An arginine stands in a loop just beyond a short helix of the phage gp6-like head-tail connector protein, offering a positive charge, hydrogen-bond donors and a long flank for packing. The binder in this study was an antibody Fv directed at that loop and the neighboring helices. All structures and outcomes here were computed rather than measured, so every verdict on binding is a prediction from a modeled interface.

Target sequence: MSIVSLETLKEHLRYDDDDNDMMLQGYLDAADSVVKNYITDEFESEYPKAIHQAILLLCGFWDKHRNAESETPVNGNYLPMPVQSLLFHYRKPTAI

Starting design: VH: EVQLVESGGGLVQPGGSLRLSCAASGFTLSNYYIHWVRQAPGKGLEWVGLIHRSKGILIYDPKFQDRATISADNSKNTAYLQMNSLRAEDTAVYYCARDSVYGYDYWGQGTLVTVSS VL: DIQMTQSPSSLSASVGDRVTITCRASRDVFVFLNWYQQKPGKAPKVLIYYVKFLGEGVPSRFSGSGSGTDYTLTISSLQPEDFATYYCLQEYSKTDTFGQGTKVEIK

The two are predicted to dock like this:
């Protein structure tokens, strides 16, 4: 089940054709997994709007950085600050 | 250092054509969304369109789609805006800007196009 | 095709005043809203991205808020260098859209 549709992602990232659909679906699948692994709250039927926003934002980060000259570190435990801000309320504090 | 420099503005007669250049340095232009934004004297900012050369993405505001062509030349690290059938209302400063995940983070200084007889 | 409406079109304020500028979208822009500052004769400069995150070198007296269709830029204590025109920009849809601008004048 996809929280963000491929059509919505294509509109947001400005893709007009189907040539990149597999790559874009890959972004959606990866973002869904990353977000779900980051939050601790569970949802059965509908997700808060903030989860939708986080997925779009994360896909946008990856898409804009795909061929860019980036100094952004590759870090499996790091999400961009705007993504973290959207997800904060759905995560229980962890012990030090 | 990231920099964008517009050029090619000047005086043009109504019905004429003009090609503006946006020369980039400090980054590979084809790997970024590059936007064209214009501003008529005393007026607000108006989005014209964008190009992402490597992704093959080219989007125009419908207002300009029949008269504008945006392109890029990777060998010169430069984007272009071609405007045809120019009218007095096209008189404006034309900017190019680089789009990043943090908004339009770098802009050129602008180039003035004046359409008058 | 999203229209952006700023309010007010212009305002005058004294140094030290709190200034509030609003931006309304014709439909939800899902926090893909940025603010730009433009001083006379200069190119615009990104002020705030994703509603509330300050651009590089932007003083902390600037802040942003909002969601859905309604967004606000606040200057908590207006300074003489803040004399400028401010624009919101949506980047949610395929085409980007600027608000019409708000000119801030110092009394």
């Amino acid at each position: 089940m996809s929280i963000v549709s491929l059509e919505t992602l294509k509109e947001h990232l400005r893709y007009d054709d189907d040539d990149n659909d597999m790559m874009l679906q890959g972004y959606l699948d990866a973002a869904d997994s990353v977000v779900k692994n980051y939050i601790t709250d569970e949802f059965e039927s509908e997700y808060p709007k903030a989860i939708h926003q986080a997925i779009l934002l994360l896909c946008g980060f990856w898409d804009k950085h795909r061929n860019a000259e980036s100094e952004t570190p590759v870090n499996g435990n790091y999400l961009p600050m705007p993504v973290q801000s959207l997800l904060f309320h759905y995560r229980k504090p962890t012990a030090i | 250092e990231v920099q964008l420099v517009e050029s090619g503005g000047g005086l043009v007669q109504p019905g004429g054509s003009l090609r503006l250049s946006c020369a980039a340095s400090g980054f590979t232009l084809s790997n970024y969304y590059i936007h064209w934004v214009r501003q008529a004297p005393g007026k607000g900012l108006e989005w014209v369109g964008l190009i992402h050369r490597s992704k093959g993405i080219l989007i125009y505001d419908p207002k300009f789609q029949d008269r504008a062509t945006i392109s890029a030349d990777n060998s010169k690290n430069t984007a272009y805006l071609q405007m045809n059938s120019l009218r007095a209302e096209d008189t404006a400063v034309y900017y190019c800007a680089r789009d990043s995940v943090y908004g339009y983070d770098y802009w050129g200084q602008g180039t003035l196009v004046t359409v008058s007889s | 095709d999203i229209q952006m409406t700023q309010s007010p079109s212009s305002l005058s304020a004294s140094v030290g005043d709190r200034v509030t500028i609003t931006c309304r979208a014709s439909r939800d822009v899902f926090v893909f809203l940025n603010w730009y500052q433009q001083k006379p004769g200069k190119a615009p400069k990104v002020l705030i991205y994703y509603v509330k995150f300050l651009g590089e070198g932007v003083p902390s007296r600037f802040s942003g808020s909002g969601s859905g269709t309604d967004y606000t830029l606040t200057i908590s204590s207006l300074q003489p260098e803040d004399f400028a025109t401010y624009y919101c920009l949506q980047e949610y849809s395929k085409t980007d859209t600027f608000g019409q601008g708000t000119k801030v004048e110092i009394k």

Numbering runs sequentially along each chain, and antibody residues are marked heavy or light. In the starting model, the target's loop arginine, R14, formed salt bridges with heavy D99 and light D96. Aromatic residues of the light chain covered the target's helices, while heavy V101 lay against target F61 and K64.

## Variant 1: heavy 101 and light 94

Heavy V101→I/light K94→R left predicted affinity essentially unchanged, and the starting design was retained. In the heavy third loop, isoleucine met target F61 and K64 just as valine had. In the light third loop, arginine kept the backbone hydrogen bond to target R14 but moved the salt bridge from target E11 to D16, exchanging one acidic partner for another.

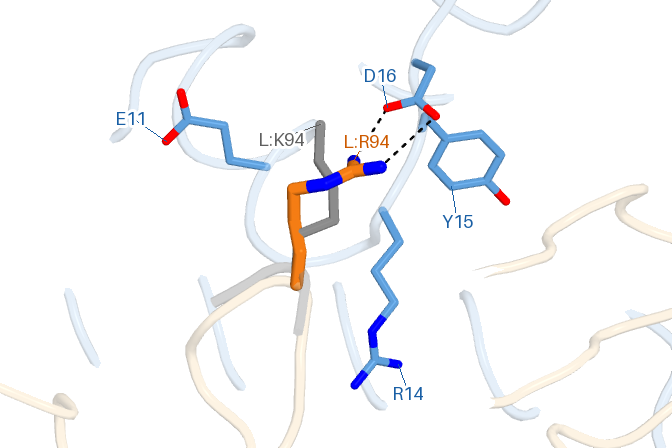
Light K94→R beside target E11, R14, Y15 and D16, with the old side chain gray, the new one orange and target residues blue. Each close-up shows one of several predicted models, with close polar atoms joined by dashes; some don't hold up in repeat predictions, and the text doesn't count them.

## Variant 2: light 92

Light Y92→F ranked higher and became the best design so far. Tyrosine had contributed a backbone hydrogen bond to target H12. Phenylalanine preserved it and also settled against target T8, E11 and H12, probably because a ring without a hydroxyl fitted this helix face more closely. Nearby, light R27 gained a salt bridge to target E11, and light F30 shifted from target H52 toward L56.

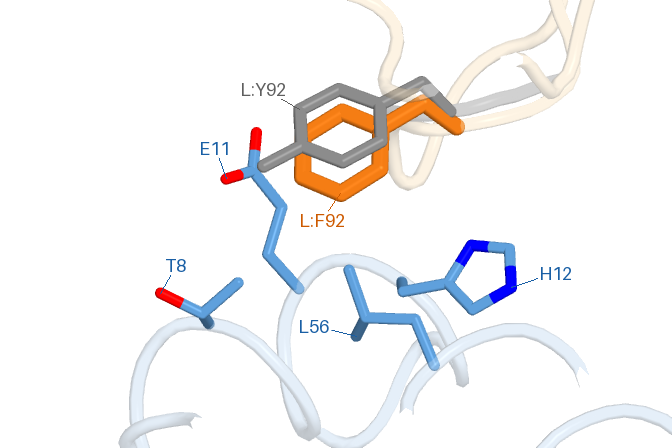
Light Y92→F with target T8, E11, H12 and L56.

## Variant 3: light 32 and 53

With light F32→P/F53→R, predicted affinity fell sharply. Light F32 had covered target H12, L56 and L57, and light F53 had rested on target M81, P82 and S85. The variant could not be placed reliably on the target, so its contacts are unknown. Stripping aromatic rings from largely nonpolar patches was a plausible cause.

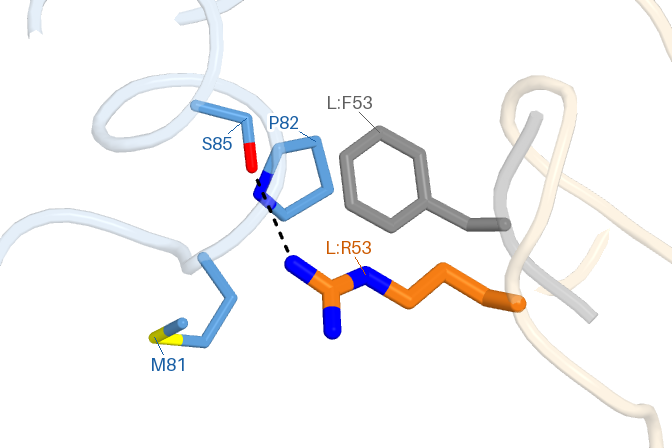
Light F53→R with target M81, P82 and S85.

## Variant 4: light 30 and 94

Light F30→Y/K94→R was computed to be favorable, and both replacements were carried forward. Tyrosine kept the contacts with target Q53 and L56. Light K94 already bridged to target D16 in the preceding model, and arginine added packing against that residue. Light V31 also reached target L86. The broader arginine side chain may have helped, but it had brought no gain alongside a different replacement in variant 1, so the credit belongs to the pair.

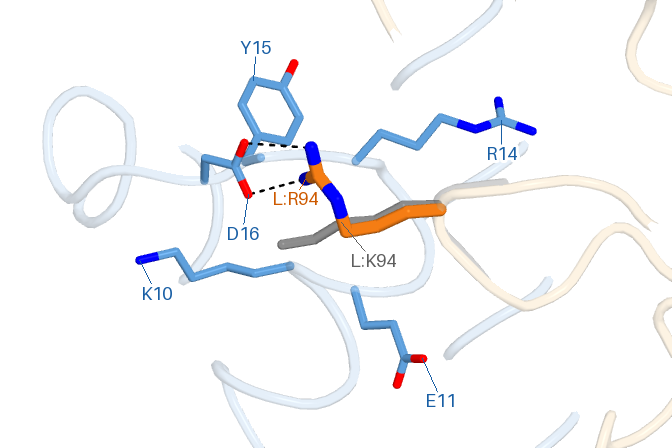
Light K94→R with target K10, E11, R14, Y15 and D16.

## Variant 5: heavy 33, 102 and 103, light 31

Predicted affinity rose with heavy Y33→D/Y102→S/G103→Y/light V31→I, making this the best design so far. Heavy Y33 had lain against target R14 and K64 and hydrogen-bonded to the backbone of target L13. Aspartate traded these contacts for a salt bridge to R14. Light I31 met target Q53 and L86 as valine had, heavy S102 only grazed target H12, and heavy Y103 made no lasting contact. Elsewhere, heavy V101 reached target G60, and heavy D99 lost its bridge to target K64. The new charge pair is an attractive explanation, though it was not tested alone.

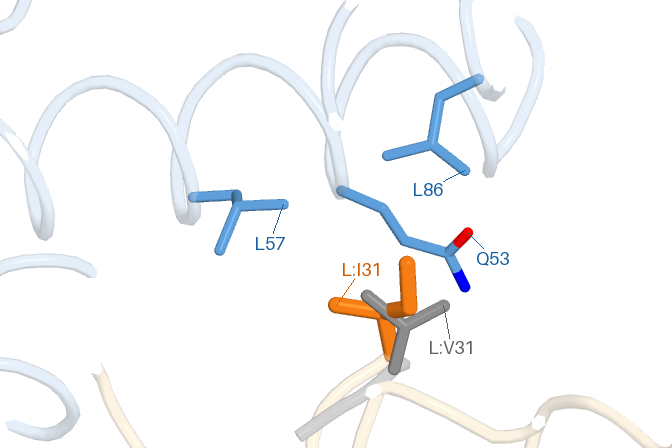
Light V31→I with target Q53, L57 and L86.

## Variant 6: heavy 54 and light 32

Heavy S54→D/light F32→S ranked far lower and was discarded. Heavy position 54 stayed clear of the target with either side chain. Serine at light 32 merely brushed target H12 and no longer reached L56 or L57. The uncovered leucines were the likelier source of the loss.

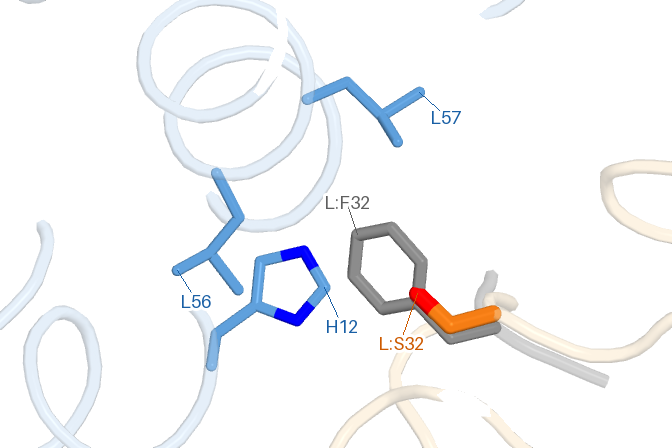
Light F32→S with target H12, L56 and L57.

## Variant 7: heavy 100, light 30, 31 and 91

For heavy S100→G/light Y30→F/I31→V/E91→R, predicted affinity decreased, and nothing was kept. Light E91 had made little contact, but arginine there brought a positive charge close to target R14 and K64. The antibody shifted, losing the salt bridges from heavy D33 to target R14 and from heavy K55 to target D63. Light F30 and V31 stayed near target Q53, and heavy position 100 remained peripheral. Charge repulsion may have driven the movement.

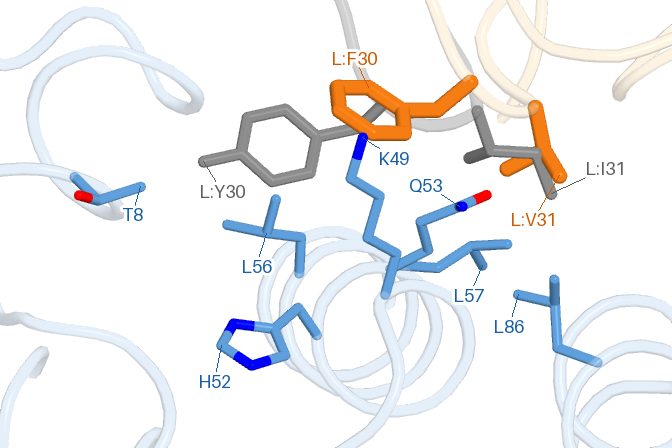
Light Y30→F/I31→V with target T8, K49, H52, Q53, L56, L57 and L86.

## Variant 8: heavy 33, light 28, 32 and 50

Heavy D33→G/light D28→H/F32→Y/Y50→D was computed to be strongly unfavorable and was rejected. No dependable binding arrangement emerged. The replacements removed the acids paired with target R14 and K49, added a hydroxyl to the ring covering target L56 and L57, and put a carboxylate where light Y50 had met target L57 and P82. Any of these could have contributed.

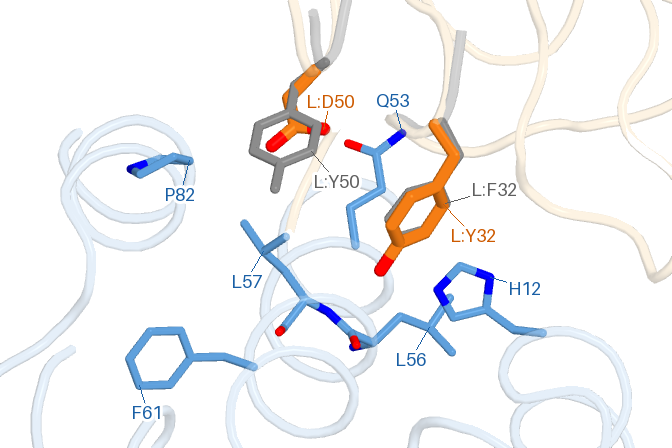
Light F32→Y/Y50→D with target H12, Q53, L56, L57, F61 and P82.

## Variant 9: light 31 and 96

Light I31→V/D96→S ranked about level with the best design so far, which stayed in place. Valine held target Q53 but lost L86. Serine exchanged the salt bridge to target R14 for a hydrogen bond. A small polar group apparently sufficed here, perhaps because heavy D33 and D99 still supplied negative charge.

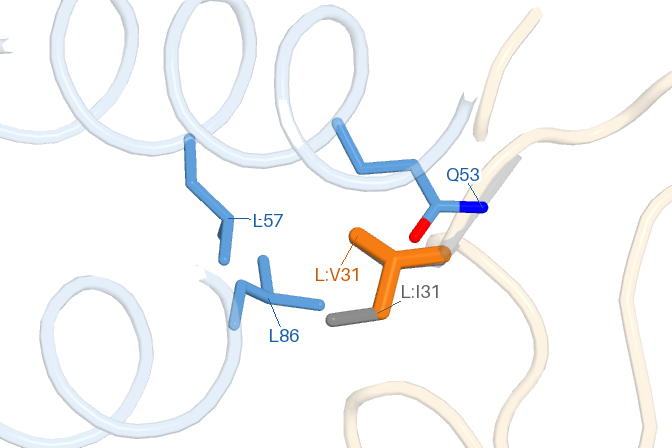
Light I31→V with target Q53, L57 and L86.

## Variant 10: heavy 55 and light 32

Predicted affinity fell steeply with heavy K55→L/light F32→H, and the pair was dropped. Leucine gave up the lysine's salt bridge to target D63 and scarcely reached R66. Histidine hydrogen-bonded to target H12 and still touched L57, but lost L56. The bridge from heavy D33 to target R14 also disappeared. The new hydrogen bond seemed poor compensation for the lost packing and charge pairs.

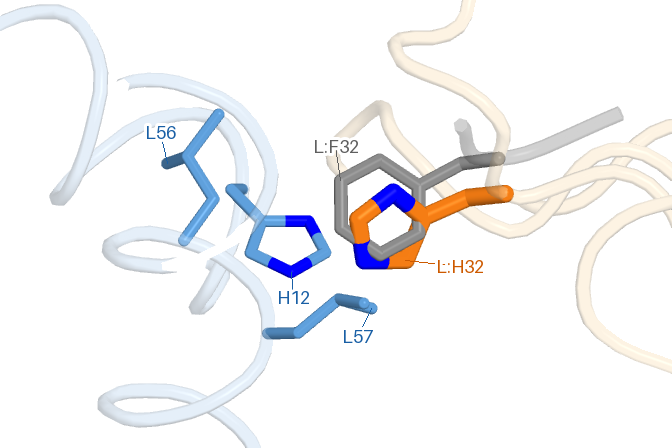
Light F32→H with target H12, L56 and L57.

## Variant 11: heavy 32

Heavy Y32→F was computed to be roughly neutral and was not adopted. Both rings lay against target K64, suggesting that the hydroxyl contributed little. Heavy S100 gained a hydrogen bond to the same lysine without evident benefit.

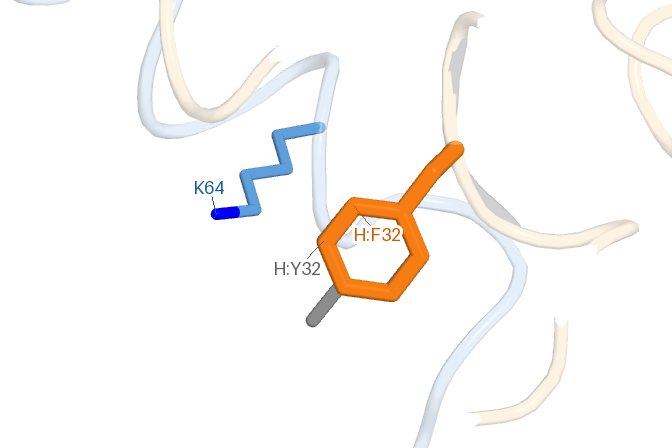
Heavy Y32→F with target K64.

## Variant 12: heavy 33

Heavy D33→W ranked lower, so aspartate stayed. Tryptophan leaned against target R14 but could not form the salt bridge, and heavy V101 lost contact with target G60 and F61. This single replacement showed that the predictions preferred the acid to a bulky ring, probably for its charge, its smaller size or both.

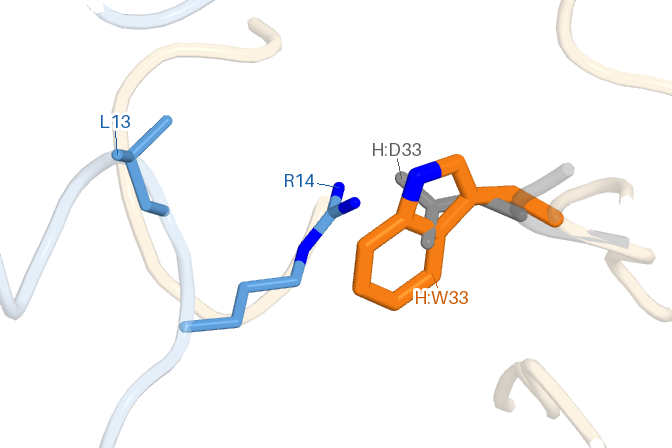
Heavy D33→W with target L13 and R14.

## Variant 13: light 32 and 94

Light F32→Y/R94→Q brought a large decrease in predicted affinity and was set aside. Tyrosine kept the packing against target H12, L56 and L57 and added hydrogen bonds to H12 and the L57 backbone. Glutamine preserved the hydrogen bonds to target R14 and Y15 but lost the salt bridge to D16. That lost charge pair, or the cost of accommodating a hydroxyl among leucines, may have outweighed the added bonds.

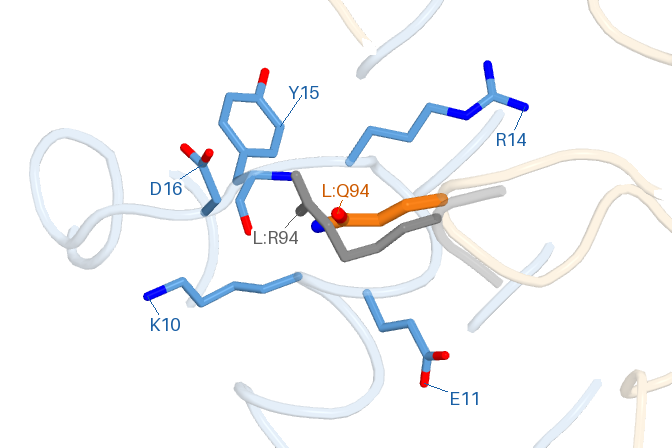
Light R94→Q with target K10, E11, R14, Y15 and D16.

## Variant 14: heavy 57

After heavy I57→V, predicted affinity held about steady, and isoleucine was retained. The shorter valine lost contact with target Y15 and only skimmed R14. The packing against Y15 therefore seemed to carry little weight.

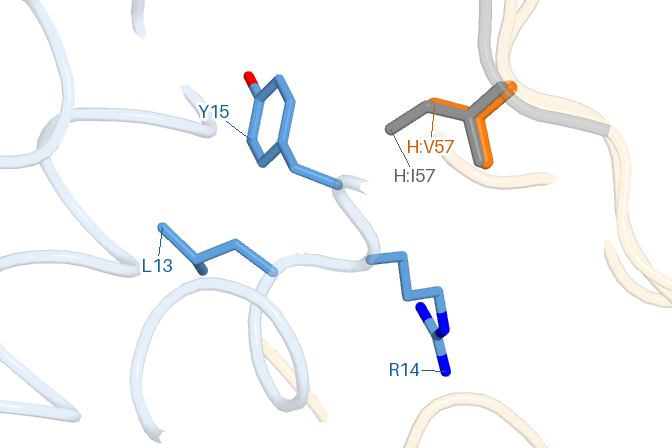
Heavy I57→V with target L13, R14 and Y15.

## Variant 15: heavy 57, light 32, 93 and 94

Heavy I57→L/light F32→M/S93→G/R94→G ranked much lower and went no further. Heavy L57 moved from target Y15 to D16. Methionine touched the same target residues as light F32, though a flexible chain may fill that space less well than a ring. The glycines kept backbone hydrogen bonding through light 94 but surrendered packing against target E11 and the salt bridge to D16. They may also have loosened the loop.

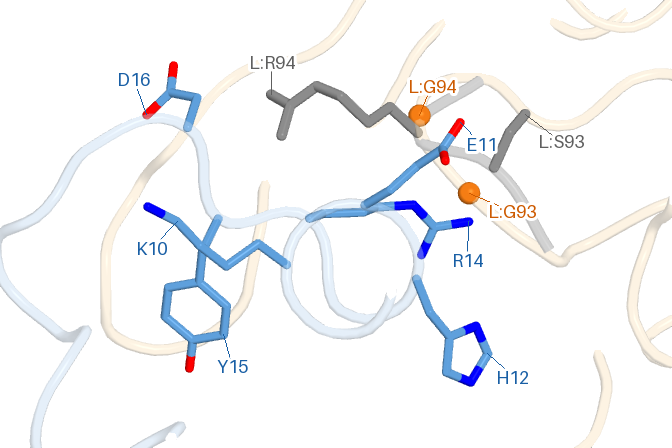
Light S93→G/R94→G with target K10, E11, H12, R14, Y15 and D16.

## Variant 16: light 96

Light D96→Y was computed to be highly unfavorable and was not kept. Tyrosine replaced the salt bridge to target R14 with a hydrogen bond, and light R94 lost its backbone hydrogen bond to that arginine. Serine had made the same exchange in variant 9 without a clear penalty, so crowding by the ring was a likelier cause than loss of charge alone.

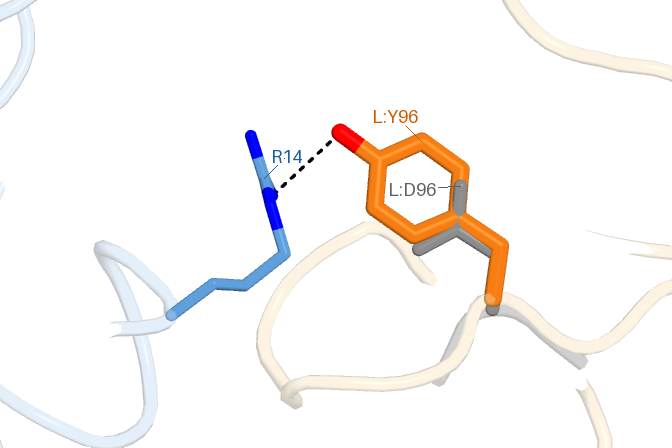
Light D96→Y with target R14.

## Variant 17: heavy 33 and 54

Heavy D33→E/S54→E made no appreciable difference to predicted affinity and was not taken up. The longer acid at heavy 33 kept the bridge to target R14 and reached K64 as well, while heavy E54 lightly touched target N67. The contacts do not explain why the extra bridge brought no gain.

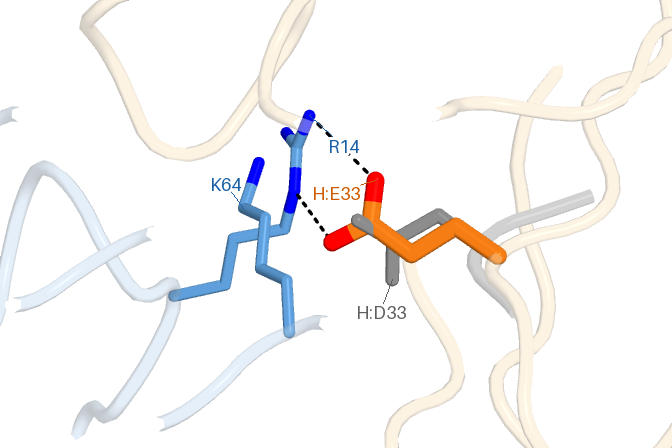
Heavy D33→E with target R14 and K64.

## What the target wants

The best design overall was variant 5, which ranked far higher than the start in predicted affinity and had a confidently modeled interface. It carried heavy Y33→D/Y102→S/G103→Y and light F30→Y/V31→I/Y92→F/K94→R.

Final design: VH: EVQLVESGGGLVQPGGSLRLSCAASGFTLSNYDIHWVRQAPGKGLEWVGLIHRSKGILIYDPKFQDRATISADNSKNTAYLQMNSLRAEDTAVYYCARDSVSYYDYWGQGTLVTVSS VL: DIQMTQSPSSLSASVGDRVTITCRASRDVYIFLNWYQQKPGKAPKVLIYYVKFLGEGVPSRFSGSGSGTDYTLTISSLQPEDFATYYCLQEFSRTDTFGQGTKVEIK

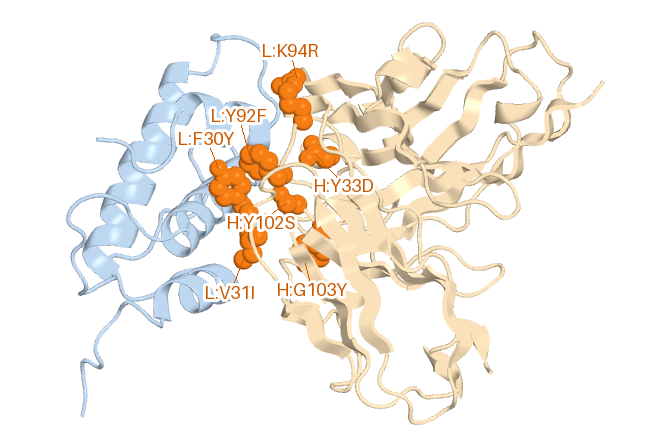
The final complex, with the target pale blue, the binder pale orange and side chains that differ from the start shown as orange spheres.

The predictions favor compact, acidic or polar surroundings for target R14. Heavy 33 suited aspartate or glutamate, alongside heavy D99, and light 96 accepted aspartate or serine. Tryptophan at heavy 33 and tyrosine at light 96 were each unfavorable alone, and a positive charge at light 91 is suspect.

On the helices, the predictions favor phenylalanine at light 92 against target T8, E11 and H12, and at light 32 against target H12, L56 and L57. Every variant that altered light F32 ranked far lower, although each also carried other replacements. The best design kept further aromatic cover from light Y30, Y50 and F53, with heavy V101 against target G60, F61 and K64.

Around these patches, the favored designs paired light R94 with target D16, heavy K55 with target D63, light R27 with target E11 and light D28 with target K49. Heavy 32 and 57 tolerated conservative replacements. The predictions argue against crowding target R14, bringing like charge near it, or trading the nonpolar cover of the target's leucines for extra hydrogen bonds.